Changing a minibinder against a Bradyrhizobium ester cyclase

The starting design was a 66-residue minibinder that laid three strands and a loop against a mostly helical patch of an ester cyclase from an unclassified Bradyrhizobium. All structures and binding effects described here came from computation, and none was measured.

Target sequence, possibly one domain of the protein: MSEDNKSVVGRWFKEFWGNPWNPRIINELATADIVVHYPMHEPKRGRTAVLSFMTEFREAFPDLNFWGVGDLIAEGDYVVGRWEGGGTHTGPAFSDFRLGSIPAASGRKMKFAGTTVLRLQQGRIAEELGQEDALSAMLQLGLIRLPEAIEAQGRPGGPLPSGWNNMPGSPEAGR

Starting binder: MPELFLSPALKILIFVDDDGDVQVFPFNSSNREKIKKLIDELIENGDITSEEAEAFIASLERRYSR

Here is the predicted structure of the unmutated complex.
Amino acid sequence: MSEDNKSVVGRWFKEFWGNPWNPRIINELATADIVVHYPMHEPKRGRTAVLSFMTEFREAFPDLNFWGVGDLIAEGDYVVGRWEGGGTHTGPAFSDFRLGSIPAASGRKMKFAGTTVLRLQQGRIAEELGQEDALSAMLQLGLIRLPEAIEAQGRPGGPLPSGWNNMPGSPEAGR
Amino acid sequence: MPELFLSPALKILIFVDDDGDVQVFPFNSSNREKIKKLIDELIENGDITSEEAEAFIASLERRYSR
């Protein structure tokens, strides 16, 4: 039972999330009402929504690839897997991220990791609930930025915004 | 309603019927006649109606025209 479930999940990671993509595998390995949820995206419910999501994702990132890291862990109907992966945004604008969209062919790369819990039902994946390193992915894609650096006197490169130290009534400390 | 997905980057056409069953066909994005042939095959197999196929072709042309 748990070894069979690990085999199903291993094939799903390799063929649905790997490269080359095998979309046909969803017929064999997923329930019709499958739920896929990774927090960078809204939940996807049913095979149609999952396929639409993966098609759009792989059109935006044609080299998209994810692979398993370490052994799968299984208990009852649940399998847990760790993974790494990413891709390069060379395709159309992509707007399925909750934090926003990226313009067509940005050239940005993402590489990140995650852990996913899958629940199987009679040998098919019914739920795929992941927790990915969204911070890394979103920083790499430019959808979030680190806070501006605290002022450093004589720093190389472009100037910092100068407004705070030049405000009326501002202390000249650290001039 | 049945759904068609075209991926020029992956060179495939994906058809999902009302029951959620998935079919995948090779597709060359520069060859509209290949797309029509695949869609005609779906009509002949009874997977979609001619009216549905016209709607799908129009949707594909809006989405992937060039």

On the binder's first strand, E3 and F5 rested against target T48, F5 also met S52, and S7 lay beside E59. Binder L10 and I12 touched target W21. The third strand ran past target P23, R24, I26, N27, R47 and L51, with backbone hydrogen bonds from binder G20, V22 and V24 and a salt bridge from D21 to R47. Each variant was made from the best design so far, the incumbent, and compared with it.

E3R+F5Y+L6V+A9F came with a predicted loss in binding. It added a hydroxyl to the ring beside target T48 and S52, reversed a neighbouring charge and put bulk near target E59. The complex could not be modelled reliably, and no single change could be blamed.

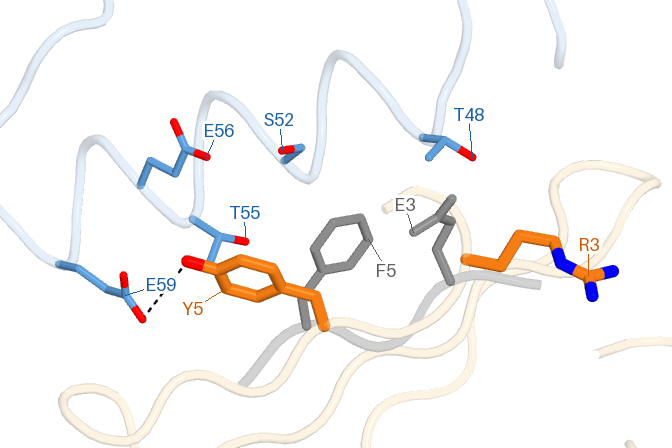
F5Y and E3R near target T48 and S52, with old side chains gray, new ones orange and target residues blue. Here and below, any dashes link polar atoms that lie close in one sampled model; some don't hold up in repeat predictions, and the text doesn't count them.

A9L+I12Q+V16T made the design a poorer binder in the prediction, with no dependable placement. Binder I12 had leaned on target W21, and V16 had grazed T48 and L51. Making both polar may have weakened those contacts, though the larger residue 9 could also have mattered.

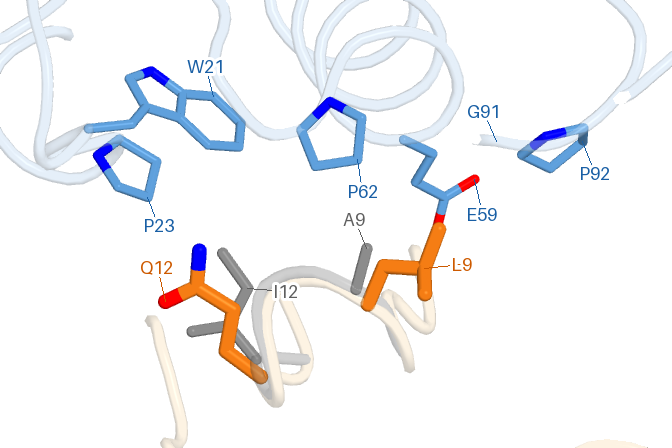
A9L and I12Q with target W21, P23 and E59.

I12L behaved in the model about like the incumbent and was not kept. Leucine preserved the hydrocarbon character suited to target W21, but its placement was uncertain, so the tie was weak evidence that the contact survived.

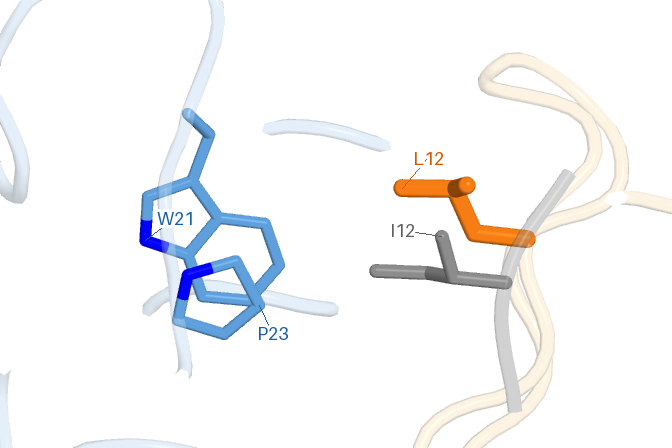
I12L beside target W21 and P23.

F5Q+V22P+V24I seemed to diminish predicted affinity and left the binding geometry unresolved. Binder V22 had nestled among target I26, N27 and L51 while its backbone bonded to N27. Proline lacks an amide hydrogen and often disrupts strands, making it one suspect alongside the polar residue 5.

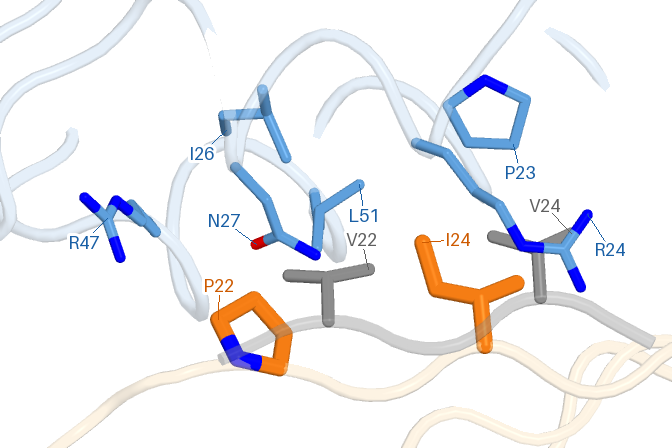
V22P and V24I with target P23, R24, I26, N27 and L51.

For V22T, the computed outlook was negative, again without a trustworthy complex. Threonine has nearly valine's shape but trades a methyl for a hydroxyl. Because this change came alone, it suggested that the space between target I26 and L51 preferred a fully nonpolar side chain.

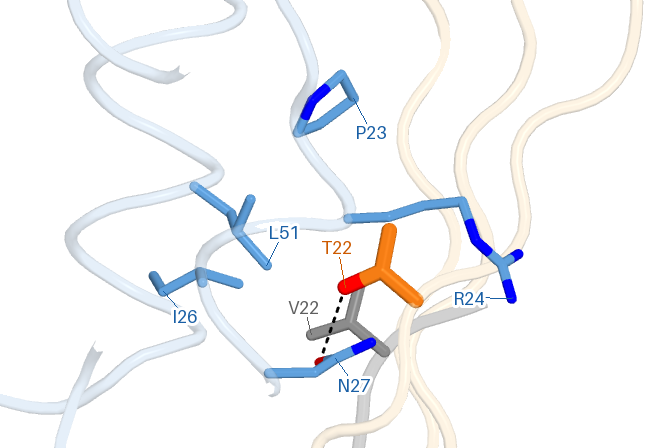
V22T among target I26, N27 and L51.

I14Y+G20D+V22F+V24Q brought a predicted drop in binding. Aromatic rings replaced binder I14, which had only brushed the target, and the closely surrounded V22, while V24 turned polar beside target P23. Crowding was plausible, but the model was too uncertain to show it.

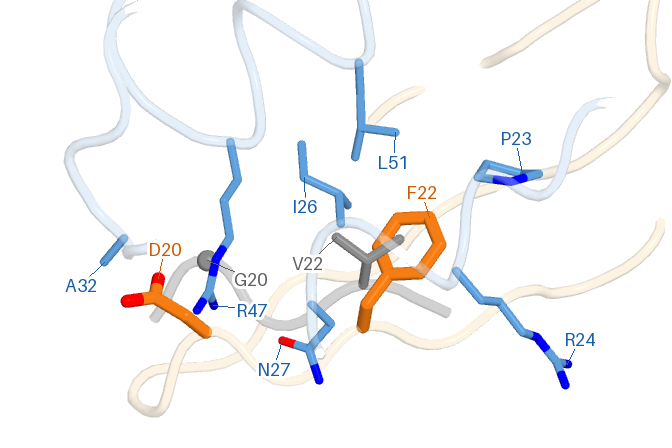
V22F and G20D with target I26, N27, R47 and L51.

F5Q+G20D+V22N+V24Q was expected to bind less well than the incumbent and found no clear seat on the target. The nonpolar side chains facing target T48, L51 and P23 all became amides, which are costly to bury without partners. Any attraction between the new aspartate and target R47 apparently did not compensate.

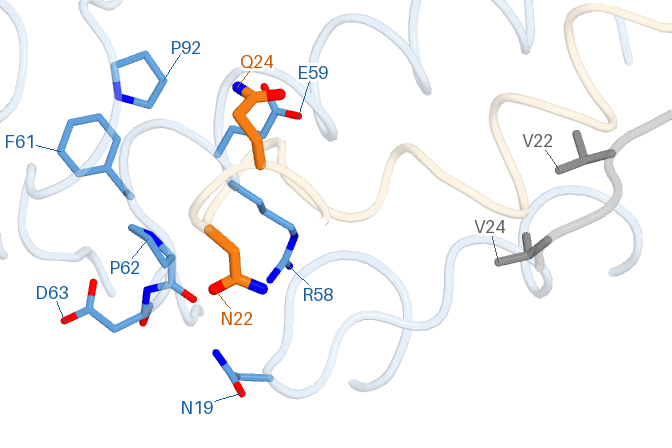
V22N and V24Q, with the variant overlaid on the earlier design's pose and target R58, E59 and F61 drawn.

I12Y+G20S+V24I was modelled as a compromised binder. It enlarged the residues against target W21 and P23 and added a side chain where the backbone bonded to target R47. Without a credible complex, the cause stayed open.

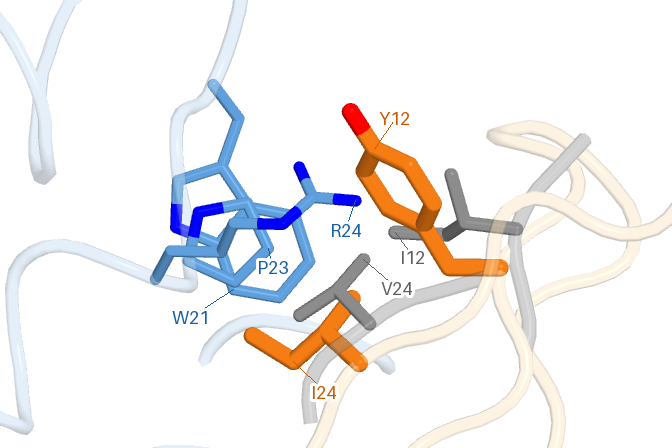
V24I and I12Y near target W21, P23 and R24.

S7F+L10K+I12F+I14R appeared to lower computed affinity, and its position on the target was unsettled. Binder L10 had lain against target W21 and R58, so lysine may have sacrificed a nonpolar contact while bringing like charges together. Arginine at 14 also put charge near target L51.

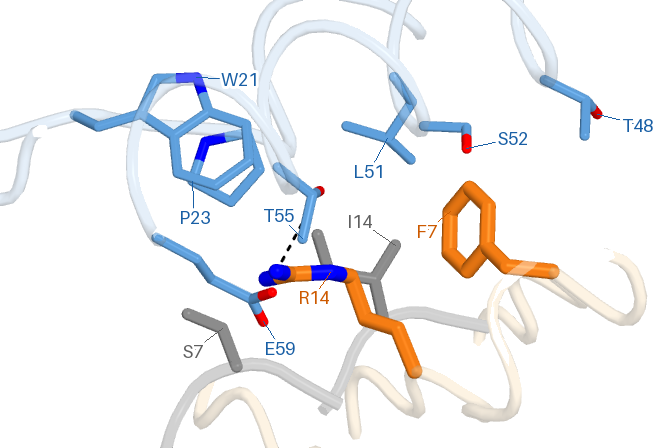
I14R and S7F with target W21, L51, T55 and E59.

For F5I, the predicted outlook was strongly positive, and it became the incumbent. Phenylalanine had contacted target T48 and S52, whereas isoleucine sat against L51, S52 and T55. A compact, beta-branched side chain suits a strand and probably fitted this helix face more closely than the ring. In the new complex, binder I14 also pressed against L51, V22 reached R47, and S7 hydrogen-bonded to E59.

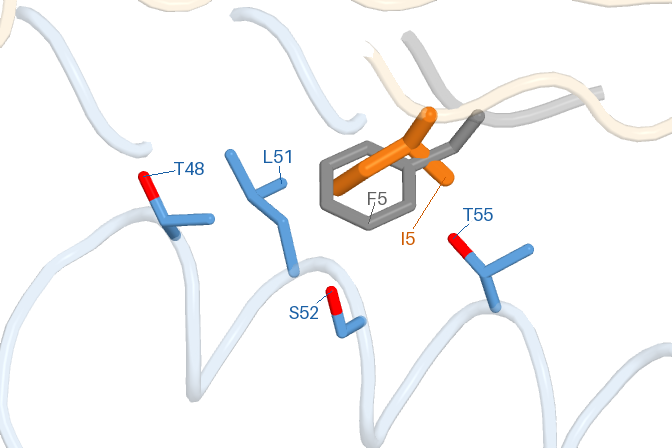
F5I beside target T48, L51, S52 and T55.

I5L+I14T+V22N+V24I produced a large predicted loss and no reliable complex. Binder I5, I14 and V22 had all touched target L51. The variant reshaped the first and made the others polar, probably undermining that nonpolar cluster, although leucine's own effect could not be separated.

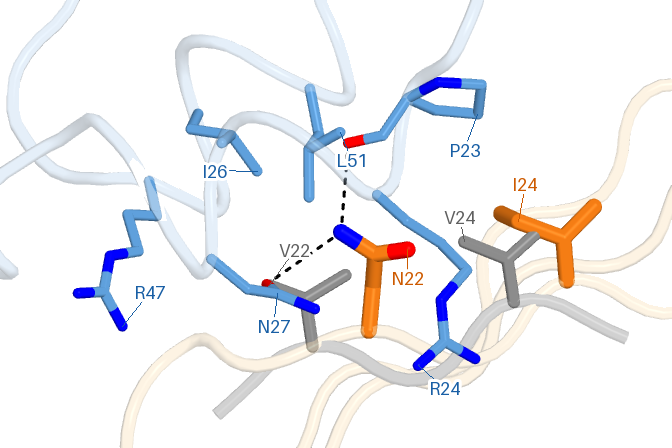
V22N and V24I with target P23, R24, I26, N27 and L51.

S7Q+V16H+V22H made the design a far poorer binder in the model, with no convincing placement. It replaced the serine bonded to target E59 and set bulky, polar rings near target L51. That was consistent with a preference for valine at 22, without isolating it.

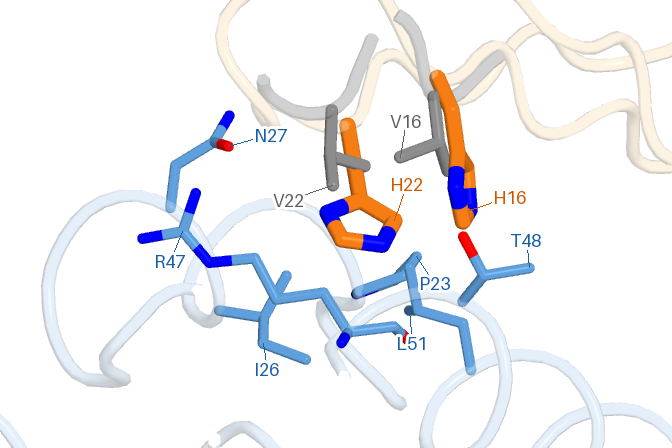
V22H and V16H, with the variant overlaid on the earlier design's pose, near target I26, T48 and L51.

D19N+G20Q+K36E+I43L behaved as an improved binder in the prediction, and all its changes were carried forward. Binder Q20 kept glycine's backbone bond to target R47, added a hydrogen bond to that residue's backbone and reached target A32. Glutamine's length and amide suit such a reach. The other positions made no lasting contact with the target, but their contribution could not be excluded.

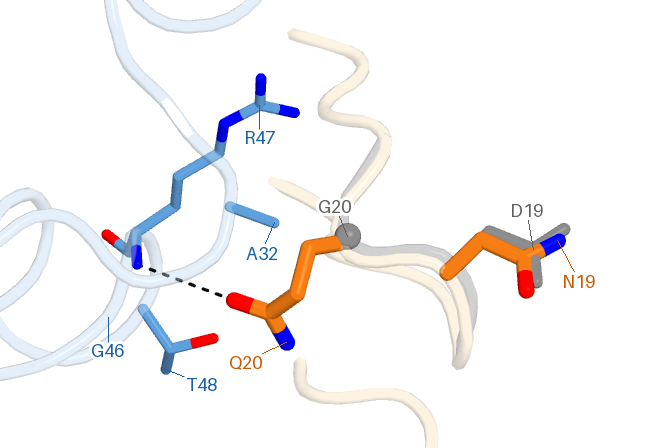
G20Q and D19N near target A32 and R47.

I5W+Q20T+V24Q seemed to cut predicted affinity sharply, leaving the complex ill-defined. Tryptophan may have been too large for isoleucine's place against target L51, S52 and T55. The variant also shortened the side chain reaching target A32 and made the one beside P23 polar.

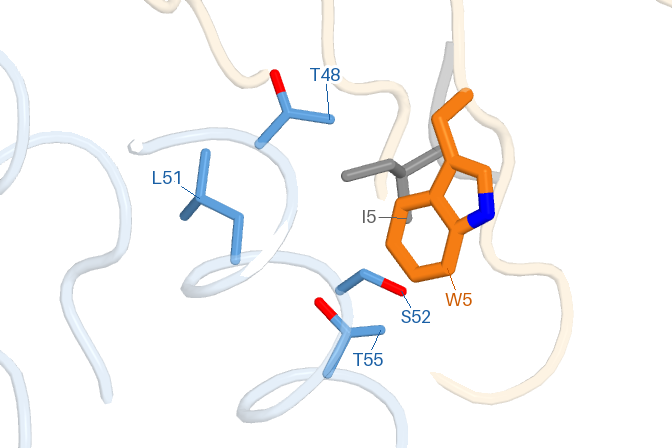
I5W with target T48, L51, S52 and T55.

For V16L+Q20S+V24A, the computed outlook was negative. Binder L16 settled against target R47, T48 and L51, but S20 kept only the backbone bond to R47, and A24 lost both the P23 contact and the backbone bond to R24. Binder I12 also shifted from target W21 to P23, and V22 let go of R47. These losses apparently outweighed anything leucine added.

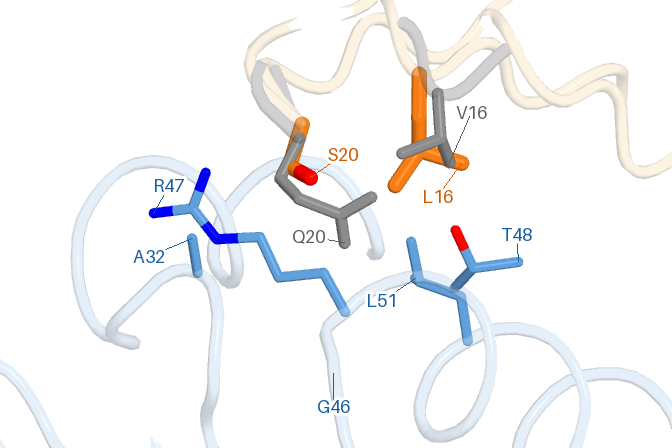
Q20S and V16L near target A32, R47, T48 and L51.

A9K made no clear difference to predicted binding, so the incumbent stayed. Alanine had only skimmed target E59, while lysine lay against E59 and P92. Despite the opposite charges, no salt bridge appeared, and contact at this loop seemed to add little.

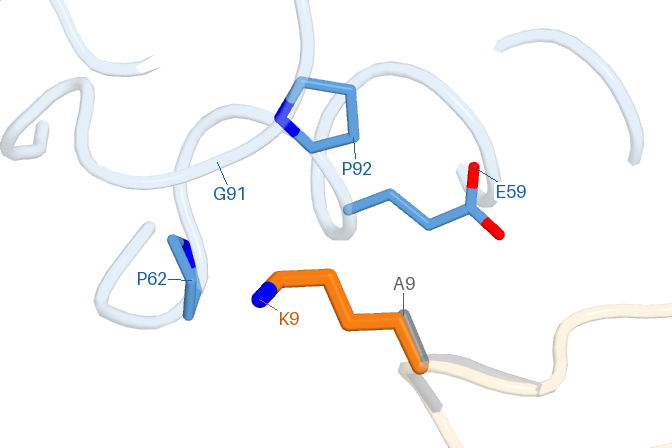
A9K beside target E59 and P92.

P2A+N28T+R63F made the design a better predicted binder, and it became the incumbent. None of these positions held a persistent contact with the target before or after, and binder Q20 lost its added hydrogen bond to the backbone of target R47. The contacts did not explain the gain.

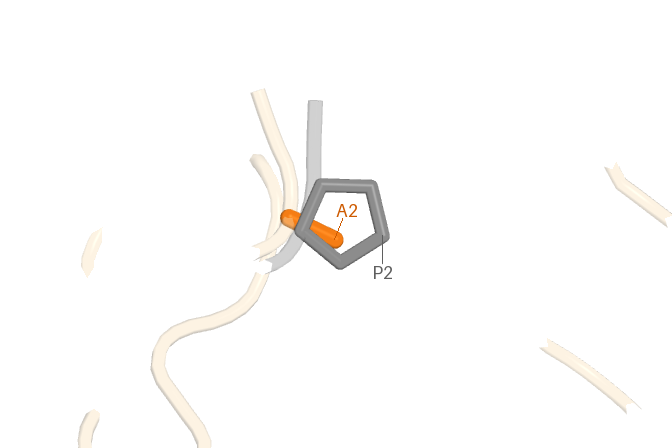
P2A, with no target residue close enough to be drawn.

That last variant was the best overall, carrying P2A+F5I+D19N+G20Q+N28T+K36E+I43L+R63F. It had a confidently modelled interface and was predicted to bind far better than the starting design.

Final binder: MAELILSPALKILIFVDDNQDVQVFPFTSSNREKIEKLIDELLENGDITSEEAEAFIASLERFYSR

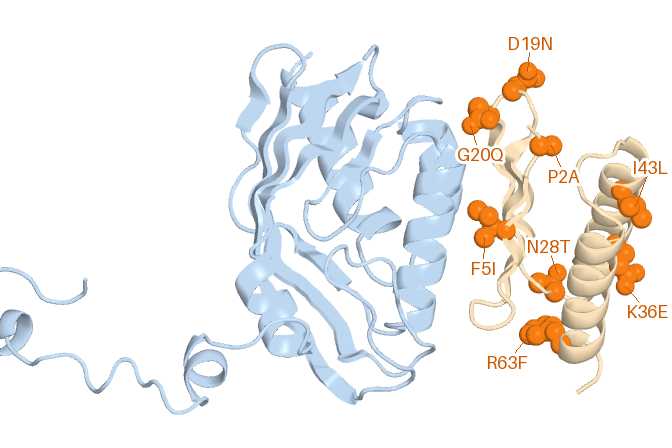
The final complex, with the target pale blue, the binder pale orange and side chains that differ from the start as orange spheres.

For this target, the predictions favored compact nonpolar side chains around L51. The clearest case was isoleucine at binder position 5, against target L51, S52 and T55, supported by I14 and V22. Binder L10, I12 and I14 covered target W21, and V24 met P23 and R24. Polar contacts completed the interface: binder S7 bonded to target E59, and the backbone at positions 20, 22 and 24 bonded to R47, N27 and R24. Glutamine at 20 also reached target A32, though its benefit was never isolated.

The predictions argued against even a small polar substitution at binder position 22 and preferred isoleucine to phenylalanine at 5. More tentatively, since those changes came in groups, they disfavored large rings or polar groups at 5, 12, 14 and 22, and any replacement tried for valine at 24.